Interviewer: A tryptophan on a β-strand, with aromatic and acidic residues around it, marks this site on a YbjN domain-containing protein from Henriciella.

The target's sequence is: MRICMKTRLIALAALALTAPVTSLPATAQFAAMPEAGEESAPQVVDATDPELIARILRNEGFKAELKTLASGAIEIESEYDGTSFWLYFQACTADFTGCEVISFSSGFDFETAQLPDIIGDWNHDRYSKAYLDEDGDPFVEFSVNMKGGVTRENFVDTLHWFTTEMSAFIEQIGWNRDLSGQAQPI

The starting minibinder is: MSLIEKALRRAARSKGSRTKRPPPRSLDDLTEDDLEDVMVDLIDVVLTLDEEHQDEIDEAADNIEAILARMTGSDDALERALRRWLAREAAAR

Backbone model:
């Protein structure tokens, strides 16, 4: 006979209520030891090492929080000028190694009637792409072929190019001027 | 809309901002933190609804099992989610 989920949760709750309340000592913060070698900072980078990509973002002053999705795929959360954006590692082997593409992406909870025309103009005029999700919210995305590697300097420039595109997109959709969640009249 | 669909939409949002990540298409597109957040809401359904909502309770229980199958250390994960639910209930009083 199976124990149902409600019975399981009630039993676990009874055990949790007996857990002692302890103040864990503050962990001794080890100062980051100076890296003995900058030799771990390669001049050519690719999409196969998400930890290296996160480190490059941090060296450029960006937040880089690396997370593993339930599938095994990798996401890095970052931020520029108070706006979040994400990196995804794509075109990977089935075990999520050997990734060949990095996609930069950000979306905005902001629907206006002008968005289809704005998206059309954006895709005509810009290097990044834009689309609406199924709720009508706009996204800007920049996908980069990393196969064979690029110079570190090229990748850093690509990162800054995306932040420029994201900032321009925010202005073009009217995100910062939304007073009621509605598009402003022209 | 099911609790899982609501949770997928909620997981797309950045906390405290109006930015969105690309919408998750399934539980496989969630982080373990997102899965734990969903599980707290599912535990609420299982523990607070009465027997006239048994279909909703059964669905939530099935979804908890599906989430646990995707997590490392599933026994610890269930306990963590329950502790978060208990803390949330205590704060609501």
């Amino acid at each position: 006979m199976r124990i149902c989920m409600k019975t399981r949760l009630i039993a676990l709750a009874a055990l949790a209520l007996t857990a002692p309340v302890t103040s864990l000592p503050a962990t001794a913060q080890f100062a980051a030891m100076p890296e003995a070698g900058e030799e771990s900072a390669p001049q050519v980078v690719d999409a196969t090492d998400p930890e290296l990509i996160a480190r490059i973002l941090r060296n450029e002053g960006f937040k880089a929080e690396l997370k593993t999705l339930a599938s095994g795929a990798i996401e890095i959360e970052s931020e520029y000028d108070g706006t979040s954006f994400w990196l995804y590692f794509q075109a990977c082997t089935a075990d999520f190694t050997g990734c060949e593409v990095i996609s930069f992406s950000s979306g905005f909870d902001f629907e206006t009637a002008q968005l289809p025309d704005i998206i059309g103009d954006w895709n005509h005029d810009r290097y990044s792409k834009a689309y609406l999700d199924e709720d009508g919210d706009p996204f800007v995305e920049f996908s980069v072929n990393m196969k064979g590697g690029v110079t570190r300097e090229n990748f850093v420039d690509t990162l800054h190019w995306f932040t420029t595109e994201m900032s321009a997109f925010i202005e073009q959709i009217g995100w910062n001027r939304d007073l009621s969640g509605q598009a402003q009249p022209i | 809309m099911s609790l899982i669909e609501k949770a997928l939409r909620r997981a797309a949002r950045s906390k405290g901002s109006r930015t969105k990540r690309p919408p998750p298409r399934s539980l496989d597109d969630l982080t373990e933190d997102d899965l734990e957040d969903v599980m707290v809401d599912l535990i609420d359904v299982v523990l607070t609804l009465d027997e006239e909502h048994q279909d909703e309770i059964d669905e939530a229980a099935d979804n908890i099992e599906a989430i646990l199958a995707r997590m490392t250390g599933s026994d610890d994960a269930l306990e963590r989610a329950l502790r978060r639910w208990l803390a949330r209930e205590a704060a609501a009083r």

How do they meet?

Designer: Every structure and binding effect here is computed, not measured in a laboratory. A long binder loop crosses that tryptophan, the target's W86, while the binder's helices rest against target M5, L9 and L12.

Interviewer: Tell me plainly whether L35S+L49M helps or harms binding.

Designer: It harms predicted binding. Binder position 35, in helix 2, loses its faint touch on target A70, while loop position 49 still grazes target K6. Binder R21 also loses its salt bridge to target E77. Neither swap is clearly responsible.

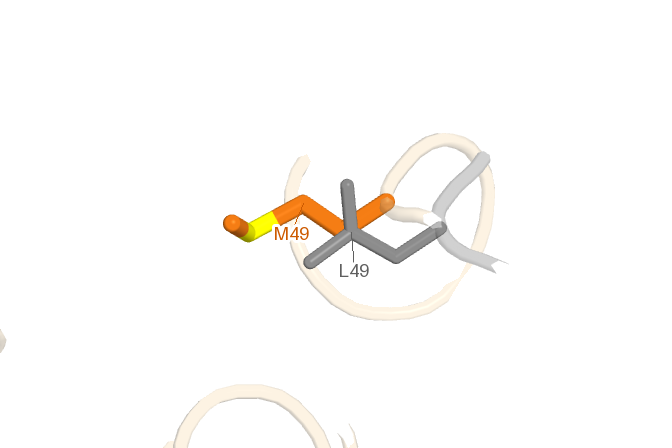
L49M, with the old side chain gray and the new orange; target residues, blue in other close-ups, are too distant to draw. Only one of the repeated predictions is pictured each time, with dashes for its possible hydrogen bonds; some don't hold up in repeat predictions, and the text doesn't count them.

Interviewer: Rate P23R+L49D as positive, negative or null for affinity.

Designer: Positive, the prediction says, making this the current lead. The loop proline lies against target D133 and F139; arginine instead forms salt bridges with target E134 and D135. Binder D49 only brushes the target, so charge pairing at 23 is the likelier cause.

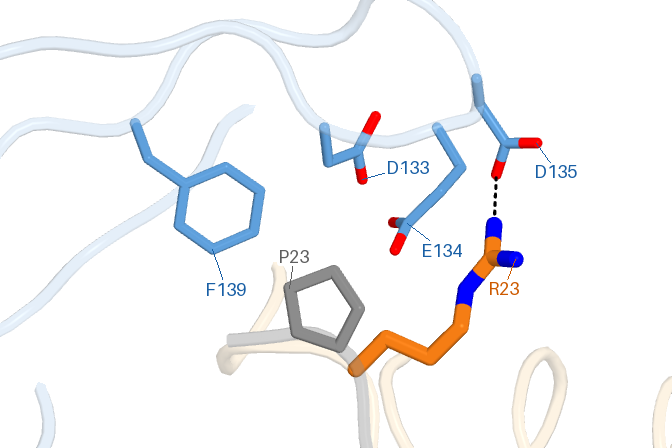
P23R beside target D133, E134, D135 and F139.

Interviewer: Is the binder improved by R21K+I43L+L78D?

Designer: It appears not; predicted binding hardly changes, and the lead stays. Lysine at loop position 21 keeps arginine's contacts with target E75 and W86. Helix positions 43 and 78 both let go of target L9, with 78 also leaving R8 and L12, and the pose shifts. The contacts don't explain why that costs so little.

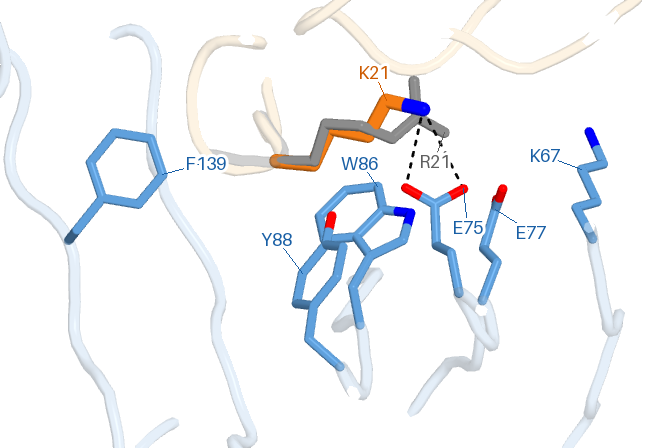
R21K with target E75, E77, W86 and Y88.

Interviewer: True or false: R23W+D28S+D75E makes a weaker binder.

Designer: True, as modelled. Tryptophan still touches target E134 and D135 but cannot form arginine's salt bridges, which probably explains the loss. Binder loop position 28 keeps its backbone hydrogen bonds to target A70 and S71, adding contact with S71, and binder position 75 still pairs with target R8.

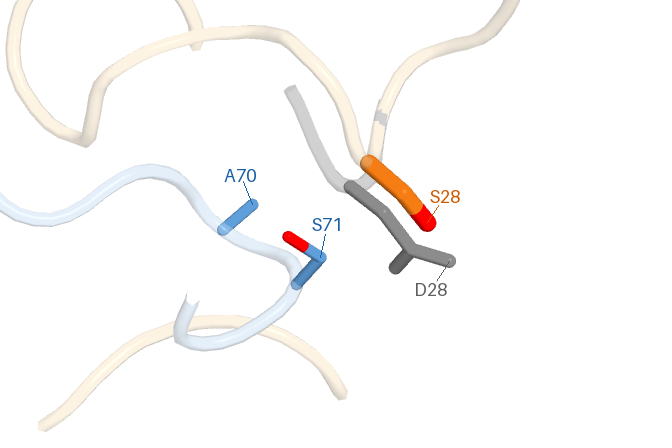
D28S beside target A70 and S71.

Interviewer: With K20V+E65D, is binding tightened or loosened?

Designer: Loosened, by the look of the prediction. Binder K20, in the loop, forms salt bridges with target D133, D135 and D137. Valine keeps the backbone bond to target G107 but loses those bridges, the likely cost. In helix 3, binder D65 trades packing against target M5 for a salt bridge to R2.

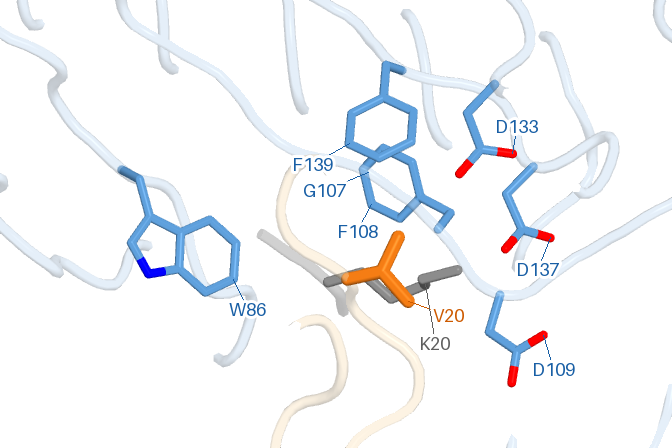
K20V among target G107, D109, D133, D137 and F139.

Interviewer: Does R18E+R21F help or harm?

Designer: It harms predicted binding greatly, leaving no reliable pose. In the lead, binder loop residues R18 and R21 pair with target D178 and E75, respectively. Reversing one charge and removing the other plausibly suits this acidic surface poorly.

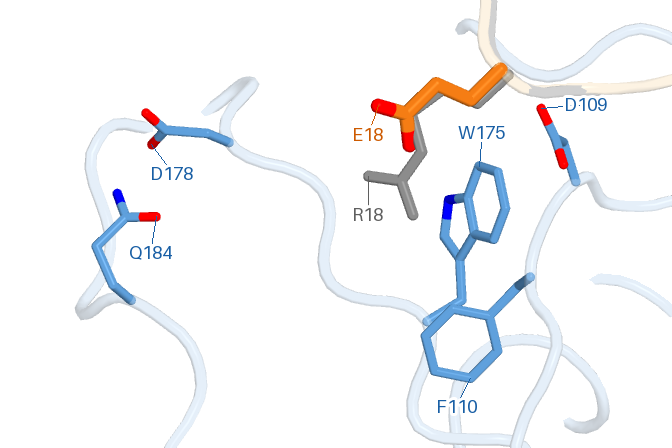
R18E with target D109, F110, W175 and D178.

Interviewer: Is T19Q+K20N+T31W positive, negative or null?

Designer: Negative for expected affinity. Binder Q19 gives up threonine's packing against target W86 and F108, and binder N20 leaves the acidic cluster for target T83, S84 and S106. Binder W31 settles against target L69 and A70, but the pose shifts, and the new contacts apparently fail to compensate.

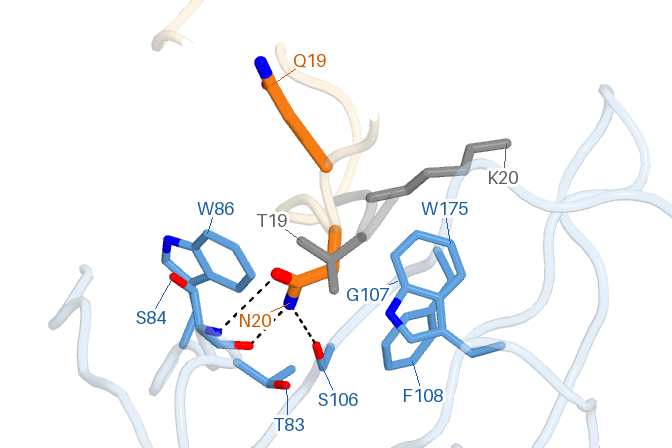
K20N and T19Q among target T83, S84, W86, S106 and F108.

Interviewer: Does R21Y+P22V improve the binder?

Designer: It appears not; computed binding is far worse, and the binder cannot be placed with confidence. In the lead, R21 meets target E75 and W86, and P22 lies against target Y88 and F139. Losing the positive charge may matter, though the swaps aren't separated.

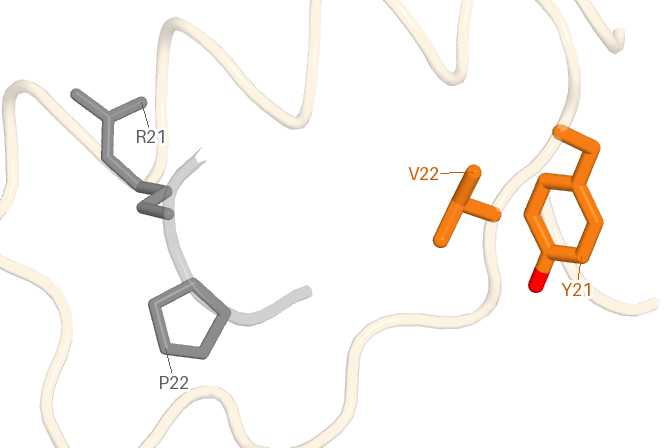
R21Y and P22V with the binders superimposed and no target residue near enough to draw.

Interviewer: True or false: T19P+D28P weakens binding.

Designer: True, and the predicted drop is large, with no dependable pose. The lead's T19 touches target W86 and F108, and its D28 backbone bonds to target A70 and S71. Proline lacks an amide hydrogen and restricts the backbone, so it could disrupt either stretch.

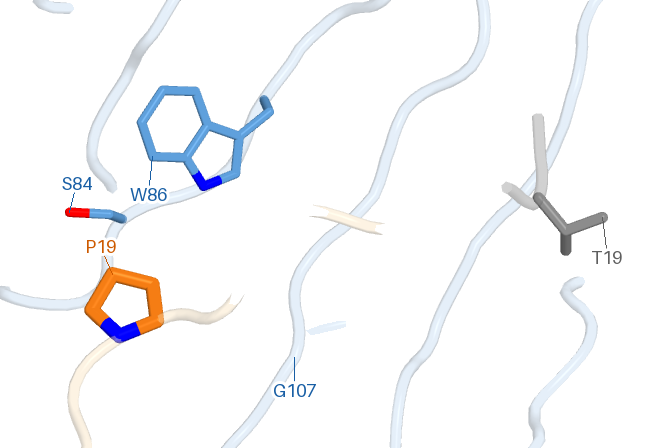
T19P with the binders superimposed, near target S84, W86 and G107.

Interviewer: Does T19I+P22I tighten or loosen binding?

Designer: It tightens it in the model, and this variant becomes the current lead. Binder I19 keeps target W86 and F108 and also reaches T83, S84 and W175. Binder I22 retains proline's packing against target Y88 and F139, and its backbone now hydrogen-bonds to Y88. Larger nonpolar side chains seem to suit this aromatic surface, though either swap could carry the gain.

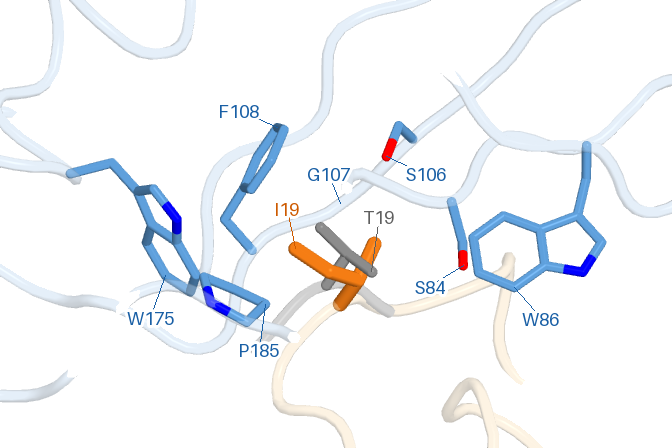
T19I among target S84, W86, F108 and W175.

Interviewer: Plainly, does R21I+D29W help or harm?

Designer: It harms predicted binding severely, and no trustworthy pose emerges. Isoleucine cannot replace R21's salt bridge to target E75. Binder loop residue D29 only skims target L69, but a bulky replacement may contribute too.

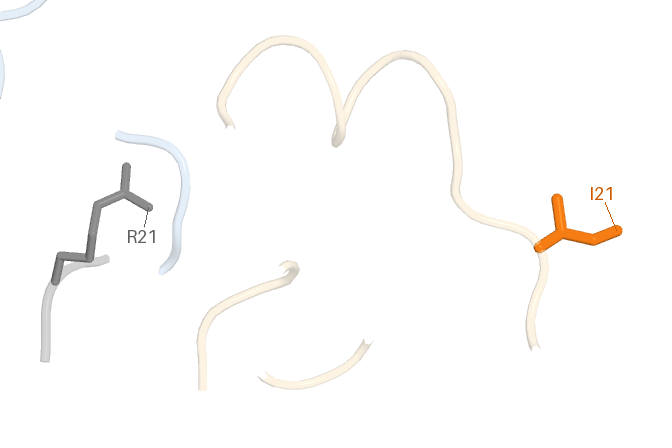
R21I with the binders superimposed and no target residue within drawing range.

Interviewer: Rate R13S+D75S+R83A for affinity.

Designer: Null, most likely, going by the model, so the lead stays. Binder loop positions 13 and 75 lose salt bridges to target D109 and R8, and position 83 in helix 4 leaves target A16. Those contacts appear dispensable, suggesting that salt bridges differ widely in value.

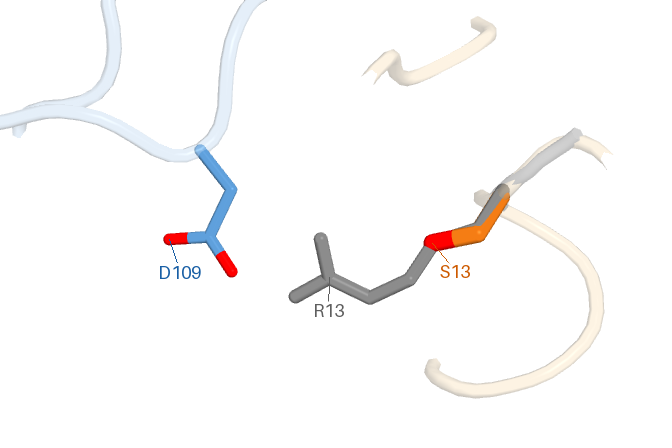
R13S beside target D109.

Interviewer: Is the binder improved by R18I+D29M?

Designer: It appears not; predicted binding falls steeply and the pose becomes uncertain. The lead's R18 hydrogen-bonds to the backbone of target D109 and lies against W175. Isoleucine lacks that reach and polar tip, although the loss of binder D29 could also be responsible.

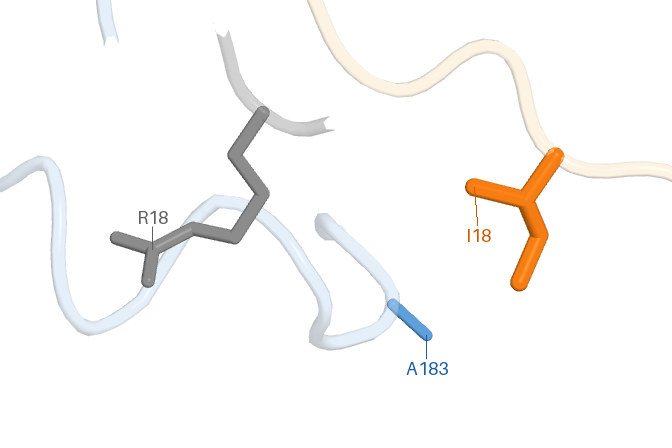
R18I with the binders superimposed, near target A183.

Interviewer: True or false: D29V+D49Y makes a weaker binder.

Designer: True, far weaker by prediction. Binder V29 grazes target L69 just as aspartate does, Y49 gains a faint touch on target K6, and binder D75 loses its bridge to target R8. These small changes don't explain so large a drop.

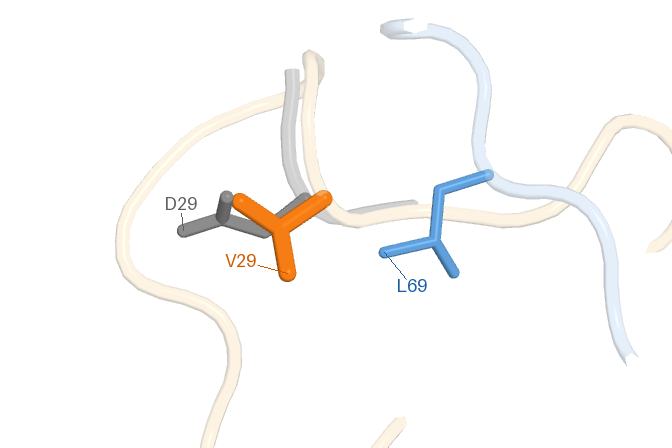
D29V beside target L69.

Interviewer: With R18W+D29Y, is binding tighter or looser?

Designer: Much looser in the model, without a credible pose. Tryptophan probably cannot reproduce arginine's bonding to target D109. But binder D29, next to target L69, is again replaced, so the cause stays ambiguous.

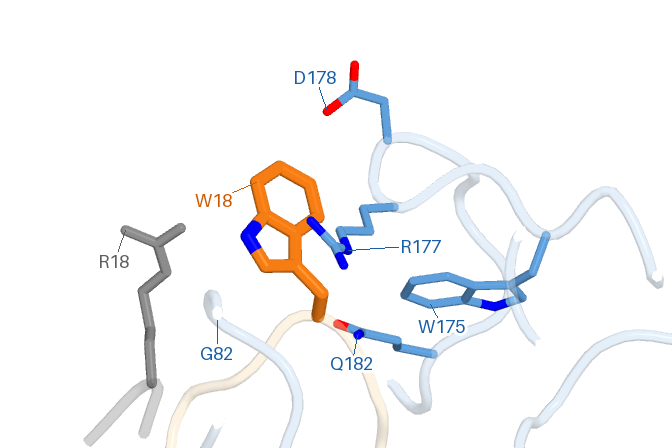
R18W with the binders superimposed, near target W175, D178 and Q182.

Interviewer: Does S14M+D28T help or harm?

Designer: It harms expected binding. Binder loop residue S14 hydrogen-bonds to target E77 and S84, whereas methionine only packs against S84 and W86. Binder T28 keeps the backbone bonds to target A70 and S71, so the missing hydroxyl at 14 is the likelier cause.

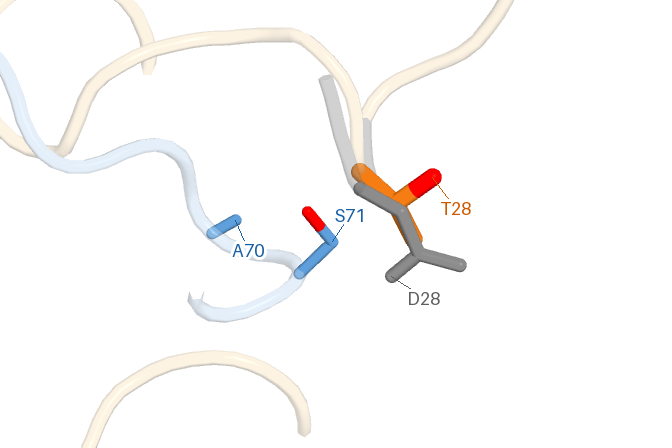
D28T beside target A70 and S71.

Interviewer: Is K6A+D28E+N63E positive, negative or null?

Designer: Positive for predicted affinity, so it becomes the current lead. Binder E28 keeps the backbone pairing and adds packing and a side-chain hydrogen bond to target S71's backbone, perhaps through its longer reach. Binder helix positions 6 and 63 make no lasting contact before or after. Elsewhere, target M5 gains binder L42 and I43 while losing I64 and E65, so no single swap earns the credit.

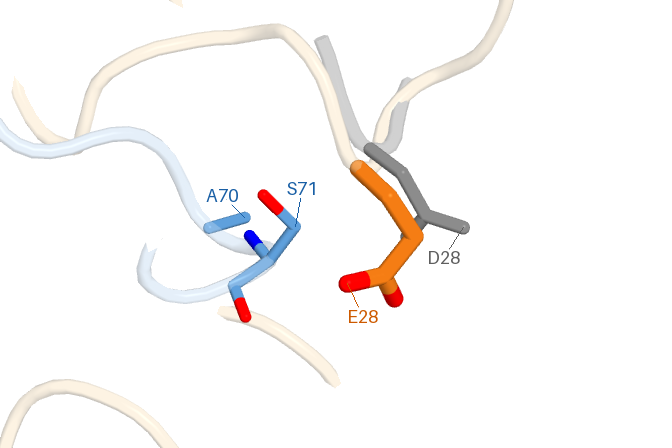
D28E beside target A70 and S71.

Interviewer: Which design is best overall?

Designer: The one carrying K6A+T19I+P22I+P23R+D28E+L49D+N63E. It is predicted to bind far better than the start, with a confidently modelled interface.

Its sequence is: MSLIEAALRRAARSKGSRIKRIRPRSLEDLTEDDLEDVMVDLIDVVLTDDEEHQDEIDEAADEIEAILARMTGSDDALERALRRWLAREAAAR

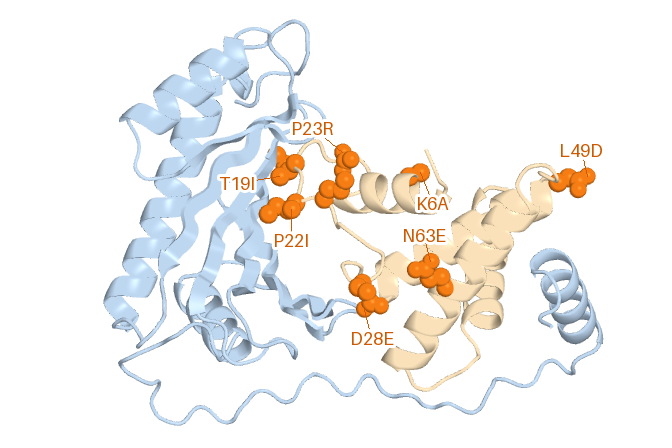
The whole final complex, target pale blue and binder pale orange, with side chains that differ from the start as orange spheres.

Interviewer: What does this target want from a binder?

Designer: The predictions favor a loop, binder positions 18 to 23, that mixes positive and nonpolar side chains. K20 and R23 face the target's acidic stretch from D133 to D137, arginine or lysine at 21 meets target E75, and R18 bonds to target D109. Isoleucines at 19 and 22 cover the target's aromatics, including W86 and Y88.

They also favor serine at binder position 14, glutamate at 28 with its backbone paired to target A70 and S71, and aspartate at 29, for unclear reasons. Nonpolar helix residues cover target M5, L9 and L12, though that patch seems more tolerant. Since the swaps come in groups, the cautions are inferences: avoid stripping the loop's positive charges at 18, 20, 21 or 23, putting proline at 19 or 28, or making 29 hydrophobic.